# Redesigning a minibinder against TonB

The target was protein TonB from Yersiniaceae.

Target sequence: MFKPLMLSIALALCACTASNAPQGPKPKPISRLNPNYPVYAVDNKIEGYVKLRYDVGADGKVSEVRILDAQPRGLFEDKVIAAMAQWRFEKNQPYKDVDMTVRFKMASAEML

Starting binder sequence: DELEEKYFKIFLKALKIFLKNAQRSDDEEEIIKKSKEYFKKEGLYSEKILKFLKFLVKEFVGEGQFAFPDGLKEVYFKIFLKVLQ

Modelled complex:
């Protein structure tokens, strides 16, 4: 008397999660605070950069940071990581492998 | 003098608005569009101010994020004053 076909339809709809593409559009930033300049680097007029690659999770936060290069090494990386820990992006737009360079600059003679 | 103090207040607010726009967008055109509206409100917007905003984009947004010492505000204010001349 009862047909079990209705259970099969519901289960088929739930199976759509396999093999998702890893990349939708990049999430829009909500807030990206600039890193602080290390006091030692200010006092000694040291400039430099950190090249990195990061991921954004579905929660809109930076989920992983990979340092690719830093000059000078050991001076700026912690400030960059501390700033990125406070960054917020739109939720539900996870994205892997965003490349970025964070530059640590003093005033430039190239200004107008 | 009283005029320079007025321009310094406008500059500080304009810089704050610019940095907020840059923190919320990767789109340089959008950052410029939103940032120029404050200058229009103050009656200062011009082709020279547009060039100044493009300069700020290259300094603060260009190839990524930047960290600057706190004292750079005076340097950028001096550049802003030259733009207004």
């Amino acid at each position: 008397m009862f047909k079990p076909l209705m259970l099969s339809i519901a289960l088929a709809l739930c199976a759509c999660t396999a093999s998702n593409a890893p990349q939708g559009p990049k999430p829009k930033p909500i807030s990206r605070l600039n890193p602080n300049y290390p006091v030692y680097a200010v006092d000694n007029k040291i400039e430099g950069y950190v090249k990195l690659r990061y991921d954004v999770g579905a929660d809109g936060k930076v989920s992983e940071v990979r340092i690719l290069d830093a000059q000078p090494r050991g001076l700026f990386e912690d400030k960059v990581i501390a700033a990125m820990a406070q960054w917020r992006f739109e939720k539900n737009q996870p994205y892997k492998d965003v490349d970025m360079t964070v530059r640590f600059k003093m005033a430039s003679a190239e200004m107008l | 003098d009283e005029l320079e103090e007025k321009y310094f207040k406008i500059f500080l607010k304009a810089l704050k608005i610019f940095l907020k726009n840059a923190q919320r967008s990767d789109d340089e055109e959008e950052i410029i569009k939103k940032s120029k509206e404050y200058f229009k409100k103050e009656g200062l917007y011009s082709e020279k101010i547009l060039k100044f905003l493009k300069f700020l984009v290259k300094e603060f947004v260009g190839e990524g994020q930047f960290a600057f010492p706190d004292g750079l505000k005076e340097v950028y204010f001096k550049i802003f004053l030259k733009v207004l001349q």

All structures and outcomes here were computed, and none was tested by experiment.

## Asp26 to Glu, Phe52 to Pro, Tyr76 to His

These three replacements were made to the binder, and predicted binding declined. No reliable pose emerged, so the starting design remained the baseline. Binder Asp26 had formed a salt bridge with target Arg32, while the other two positions had no stable contact. Glutamate keeps the charge, but proline may have disrupted the binder's third helix.

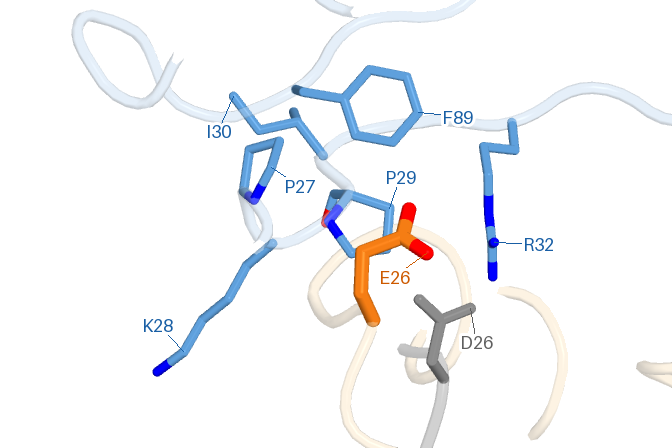
Asp26 to Glu, overlaid on the earlier pose near target Arg32, with the old side chain gray, the new one orange and target residues blue. Dashes in these pictures mark polar contacts in a single prediction; only those that persist from model to model count as bonds in the text.

## Ser25 to Lys, Pro69 to Ser

This pair lowered predicted affinity relative to the baseline, leaving the pose uncertain. Binder Ser25 had made a backbone hydrogen bond to target Arg32, and Pro69 had rested against target Tyr37, Val42 and Met106. Small, polar serine probably covered that hydrophobic patch poorly.

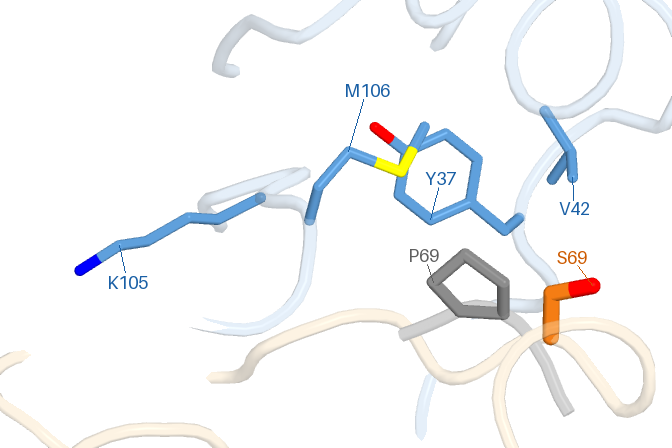
Pro69 to Ser, beside target Tyr37, Val42 and Met106.

## Ser25 to Trp, Glu63 to Ala

These replacements presumably made the candidate an inferior binder, and it could not be placed with confidence. Binder Glu63 had only grazed target Arg103, so disturbing the Ser25 loop beside target Arg32 may have mattered more.

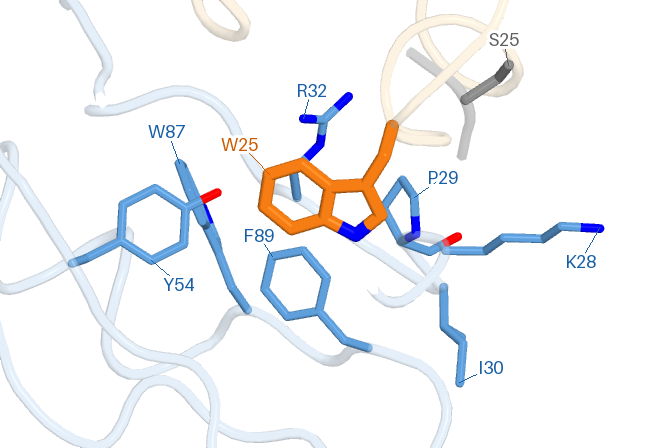
Ser25 to Trp, overlaid on the earlier pose near target Pro29, Ile30 and Arg32.

## Phe52 to Leu, Ala67 to Ile

When these were introduced, predicted binding declined and the pose became unreliable. Binder Ala67 had sat against target Pro35 and Phe104 while pairing its backbone with Arg103 and Lys105. Branched isoleucine may have crowded that close approach.

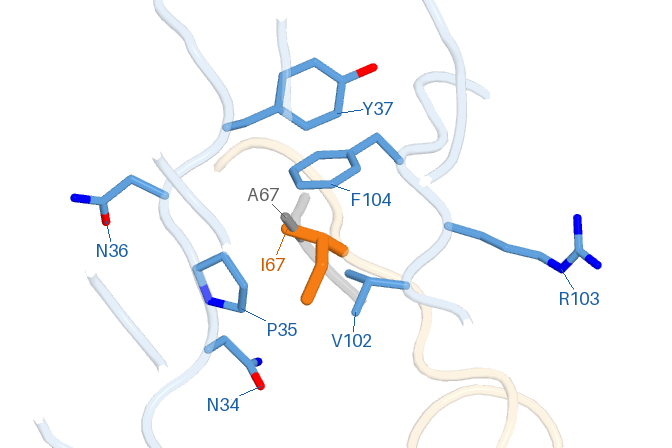
Ala67 to Ile, beside target Pro35, Arg103 and Phe104.

## Phe52 to Ile, Phe68 to Leu, Val75 to Phe

With these replacements, expected binding went down, and no convincing complex formed. Binder Phe68 had merely brushed target Tyr37 and Lys105, and Val75 had brushed Ala107. Such marginal contacts did not explain the loss.

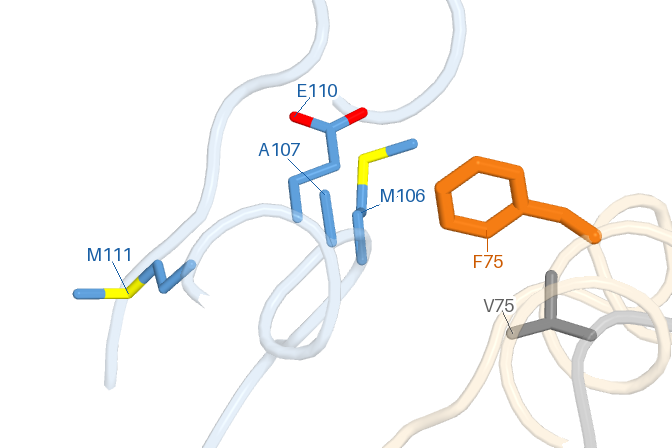
Val75 to Phe, beside target Met106, Ala107 and Met111.

## Arg24 to Leu, Gln65 to Asn, Phe68 to Tyr

The predicted outcome of this set was a decline, without a dependable pose. Binder Gln65 had packed against target Trp87 and Val102 and paired its backbone with Thr101 and Arg103. Shorter asparagine may have fallen short of that packing.

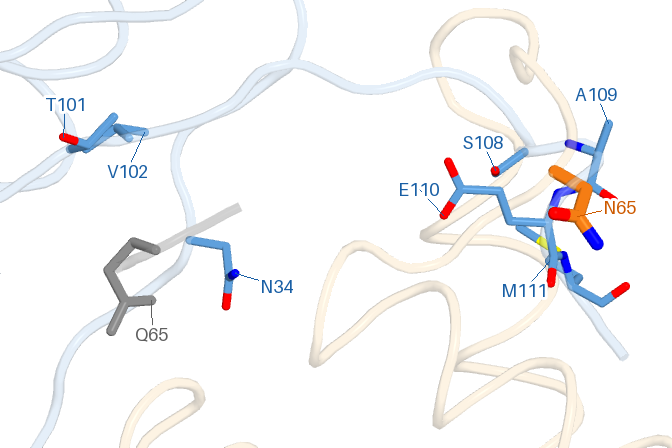
Gln65 to Asn, overlaid on the earlier pose near target Asn34, Thr101 and Val102.

## Arg24 to Trp, Ser25 to Val, Phe68 to Ile

Against the baseline, these lowered computed affinity and left the placement unresolved. Binder Arg24 had hardly reached target Pro29 and Ile30. Adjacent hydrophobic replacements may have distorted the turn that met target Arg32.

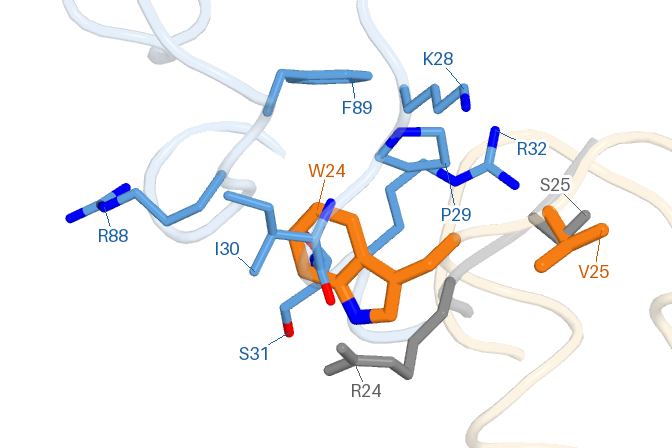
Arg24 to Trp and Ser25 to Val, overlaid on the earlier pose near target Pro29, Ile30 and Arg32.

## Ser25 to Gly, Leu72 to Val

This candidate was predicted to be inferior and had no trustworthy pose. Binder Leu72 had leaned on target Met106 and Ala107. Valine has less reach and favors helices less, while glycine may have loosened the loop beside target Arg32.

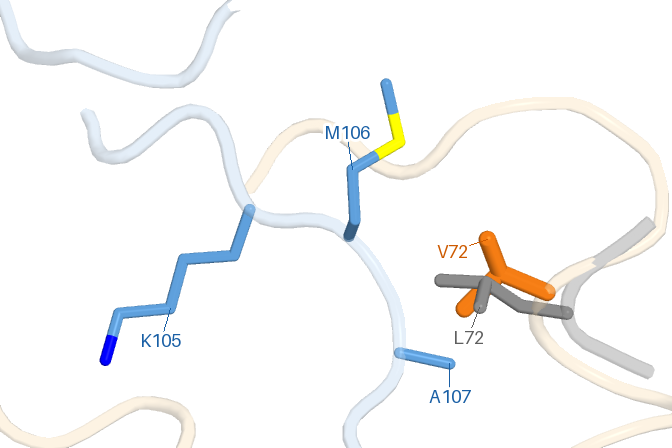
Leu72 to Val, beside target Lys105, Met106 and Ala107.

## Glu63 to Asp, Phe66 to Met, Leu72 to Asn

When these were introduced, predicted binding improved, and the candidate became the baseline. Binder Asn72 kept leucine's packing and added a hydrogen bond to the backbone of target Ala107, suggesting that an amide suited this loop. Binder Met66 kept its backbone bond to target Asn34 and its contact with Lys105, but stopped packing against Arg103. Binder Asp63 stayed peripheral, and no replacement could be credited alone.

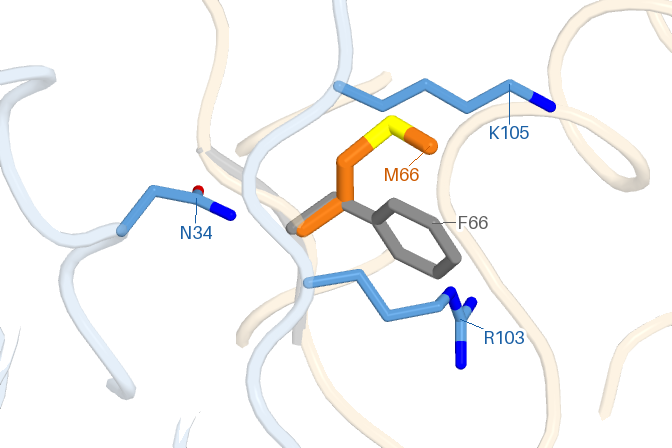
Phe66 to Met, beside target Asn34, Arg103 and Lys105.

## Arg24 to Trp, Ser25 to Val, Gly64 to Gln

With this set, expected binding went down sharply and the pose was lost. The first two replacements again altered the turn near target Arg32. Binder Gly64 had scarcely met target Thr101 and Arg103, but its loop may have needed glycine's flexibility.

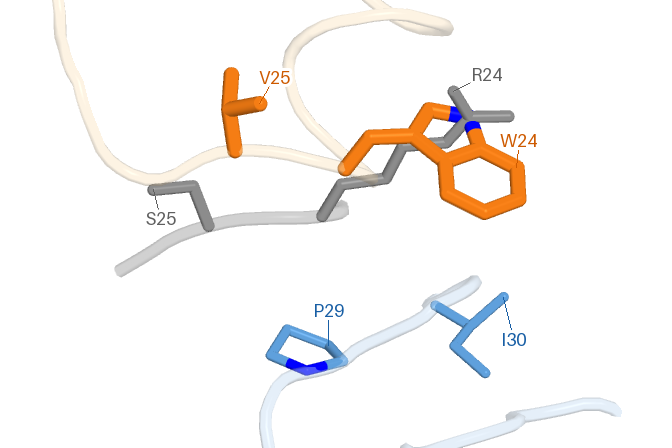
Arg24 to Trp and Ser25 to Val, beside target Pro29 and Ile30.

## Ala67 to Ile, Pro69 to Gln, Tyr76 to Glu

These changes brought a predicted decline, with no secure placement. Isoleucine again risked crowding target Pro35 and Phe104. The others put polar groups where binder Pro69 had covered the hydrophobic patch and Tyr76 now rested on target Ala107.

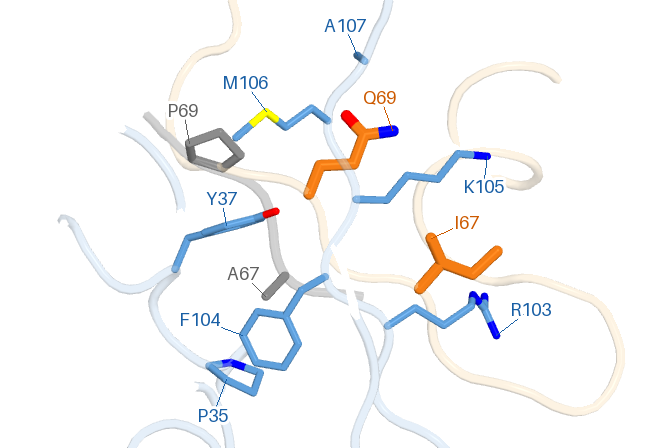
Ala67 to Ile and Pro69 to Gln, overlaid on the earlier pose near target Pro35, Tyr37 and Phe104.

## Arg24 to Tyr, Val61 to Gly, Pro69 to Glu

This trio greatly lowered predicted affinity and gave no credible pose. Burying glutamate against target Tyr37, Val42 and Met106 would probably be costly. Binder Val61 had no lasting target contact, but glycine could have weakened its helix.

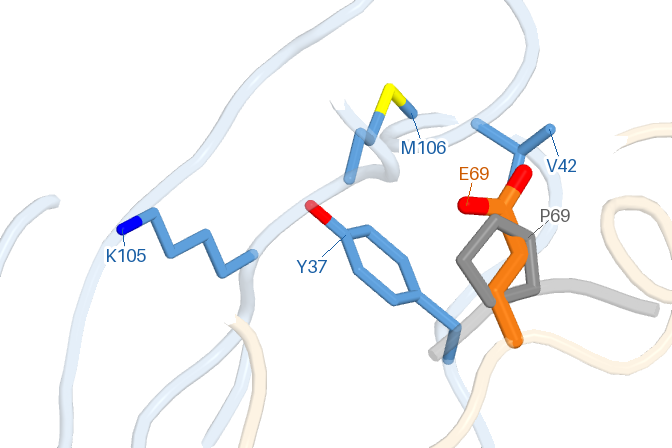
Pro69 to Glu, beside target Tyr37, Val42 and Met106.

## Ser25 to Tyr, Asp26 to Glu, Tyr76 to Asn

These presumably made the binder far inferior to the baseline, and its position was undetermined. Two residues bonded to target Arg32 changed together, and binder position 76 lost the ring that had met target Ala107. Keeping the negative charge was evidently not enough.

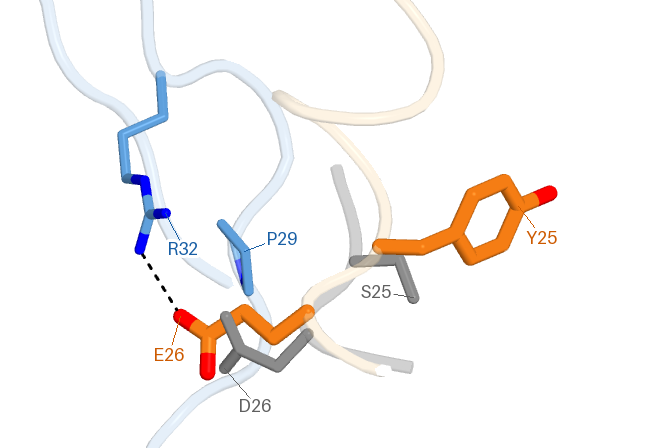
Asp26 to Glu and Ser25 to Tyr, beside target Pro29 and Arg32.

## Ala67 to Gln, Phe68 to Val, Pro69 to Ile

When these were introduced, predicted binding held roughly steady, and the baseline was kept. The binder loop appeared to slip by one residue: Val68 took over Ala67's place against target Pro35 and Phe104, pairing its backbone with Arg103 and Lys105. Binder Gln67 hydrogen-bonded to target Lys105, and Ile69 moved to target Ala107. New contacts may have offset lost ones, which included bonds to target Arg32 and Asn34.

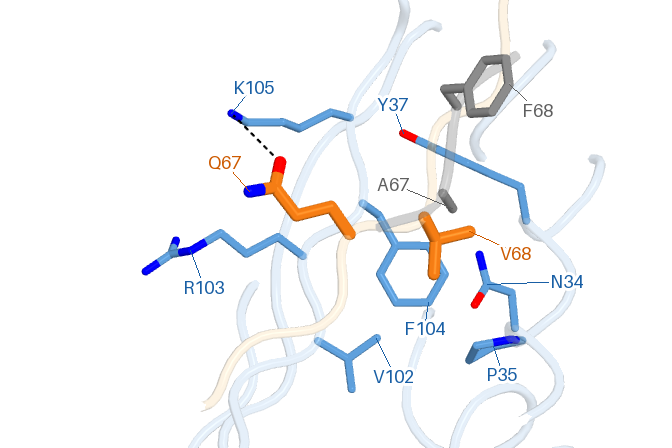
Ala67 to Gln and Phe68 to Val, with the old binder overlaid on the new pose near target Pro35, Phe104 and Lys105.

## Phe55 to Trp, Gln65 to Phe

With this pair, expected binding went up, giving a new baseline. Binder Phe65 gave up glutamine's hydrogen bond to target Asn34 and its contact with Val102. It kept the backbone pairing, however, and packed against target Arg32, Asn34, Pro35, Trp87 and Met100, a site that a flat ring plausibly filled better. Binder position 55 shifted from target Leu112 to Met111, joined by binder Lys51 and Phe52, so either replacement could have helped.

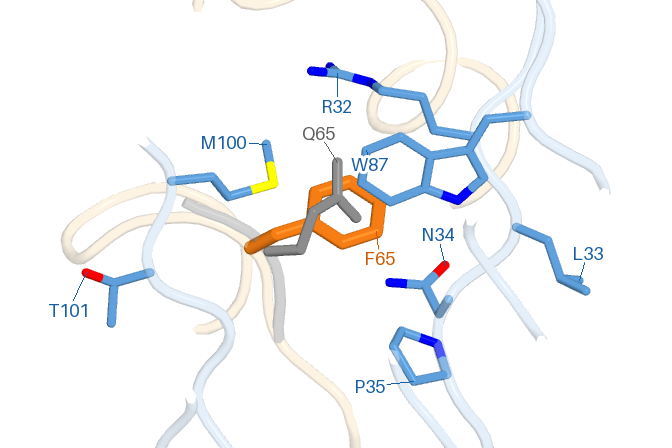
Gln65 to Phe, beside target Arg32, Pro35, Trp87 and Met100.

## Leu19 to Asp, Pro69 to Phe

The predicted outcome of this pair was a decline. Binder Phe69 covered the same patch as proline, and Phe68 gained backbone bonds to target Pro35 and Tyr37. However, binder Gln23 lost its bond to target Asn34, and Lys51 and Phe52 left target Met111. Binder Asp19, like leucine, only skimmed target Asn34, but may have unsettled the first helix.

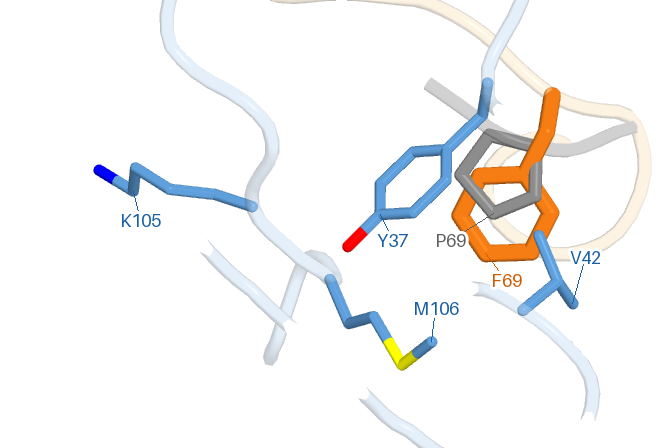
Pro69 to Phe, beside target Tyr37, Val42 and Met106.

## Asp26 to Ser, Pro69 to Met

These lowered computed affinity far below the baseline, and no firm pose remained. Serine could not reproduce the salt bridge to target Arg32. Methionine is hydrophobic, but may have been too flexible to stand in for proline's ring.

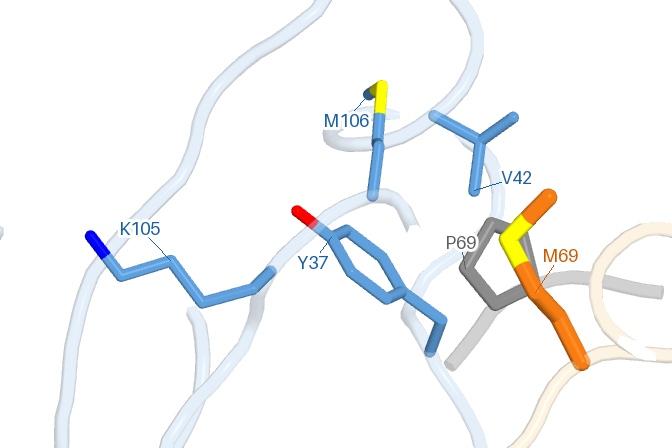
Pro69 to Met, beside target Tyr37, Val42 and Met106.

## Leu50 to Glu, Phe68 to Tyr, Pro69 to Phe

This candidate was predicted to be superior and became the baseline. Binder Phe69 again covered target Tyr37, Val42 and Met106, while Tyr68 paired its backbone with target Pro35 and Tyr37. That pairing had also accompanied Phe69 earlier, so it probably reflected proline's removal more than tyrosine's hydroxyl, and it hinted that Asp19 had caused that earlier decline.

Binder Glu50 made no stable target contact. Elsewhere, binder Glu59 formed a salt bridge with target Lys105, although binder Ala67 lost its backbone bond to that residue.

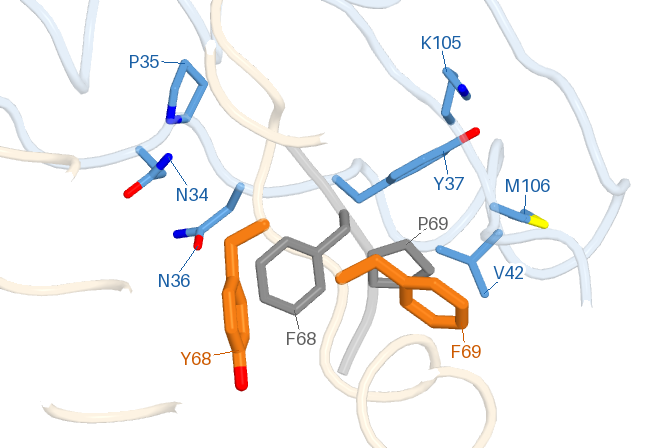
Pro69 to Phe and Phe68 to Tyr, beside target Pro35, Tyr37, Val42 and Met106.

## Leu15 to Phe, Val83 to Ala

When these were introduced, predicted binding improved, and both were kept. Neither new residue held a target contact, and binder position 83 gave up its packing against target Met111. Binder Glu59 gained a salt bridge to target Arg103, and Met66 regained contact with it. The benefit was presumably indirect, perhaps through repacking of the binder's helices.

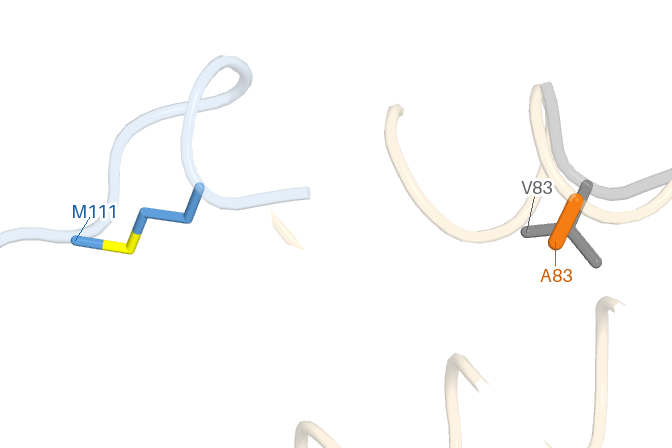
Val83 to Ala, beside target Met111.

## What TonB wants from a binder

That last candidate was the best overall, with a confidently modelled interface and far better predicted binding than the starting design.

Final binder sequence: DELEEKYFKIFLKAFKIFLKNAQRSDDEEEIIKKSKEYFKKEGLYSEKIEKFLKWLVKEFVGDGFMAYFDGNKEVYFKIFLKALQ

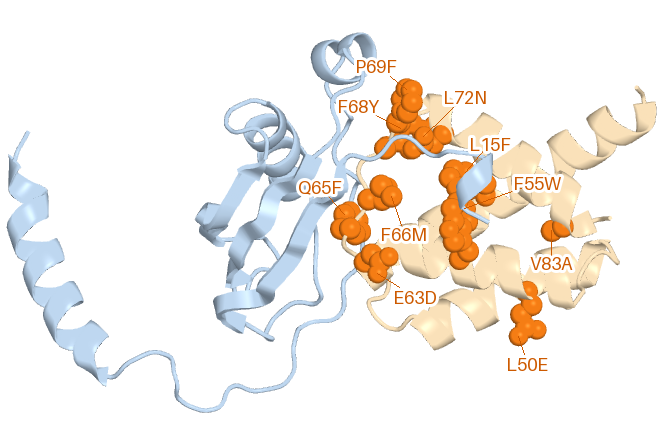
The final complex, with the target pale blue, the binder pale orange and side chains that differ from the start as orange spheres.

The predictions favored an extended binder loop, positions 65 to 69, pairing its backbone with target Thr101, Arg103, Pro35 and Tyr37. Its preferred side chains were an aromatic at 65 beside target Trp87, methionine at 66 over Arg103 and Lys105, small alanine at 67 against Phe104, and aromatics at 68 and 69, the latter covering Tyr37, Val42 and Met106.

Around this loop, they favored keeping binder Gln23, Ser25 and Asp26 at target Arg32, and acidic Glu59 opposite target Arg103 and Lys105. Binder Asn72 supplied an amide for the target backbone, while Trp55, Val75, Tyr76 and Ile79 offered nonpolar surfaces to the target stretch from Ala107 to Leu112.

The predictions disfavored candidates that replaced binder Ser25 or Asp26, put isoleucine at 67 or a polar residue at 69, or introduced proline, glycine or aspartate at helical positions 52, 61 and 19, respectively. Every candidate combined replacements, so these preferences remain inferences.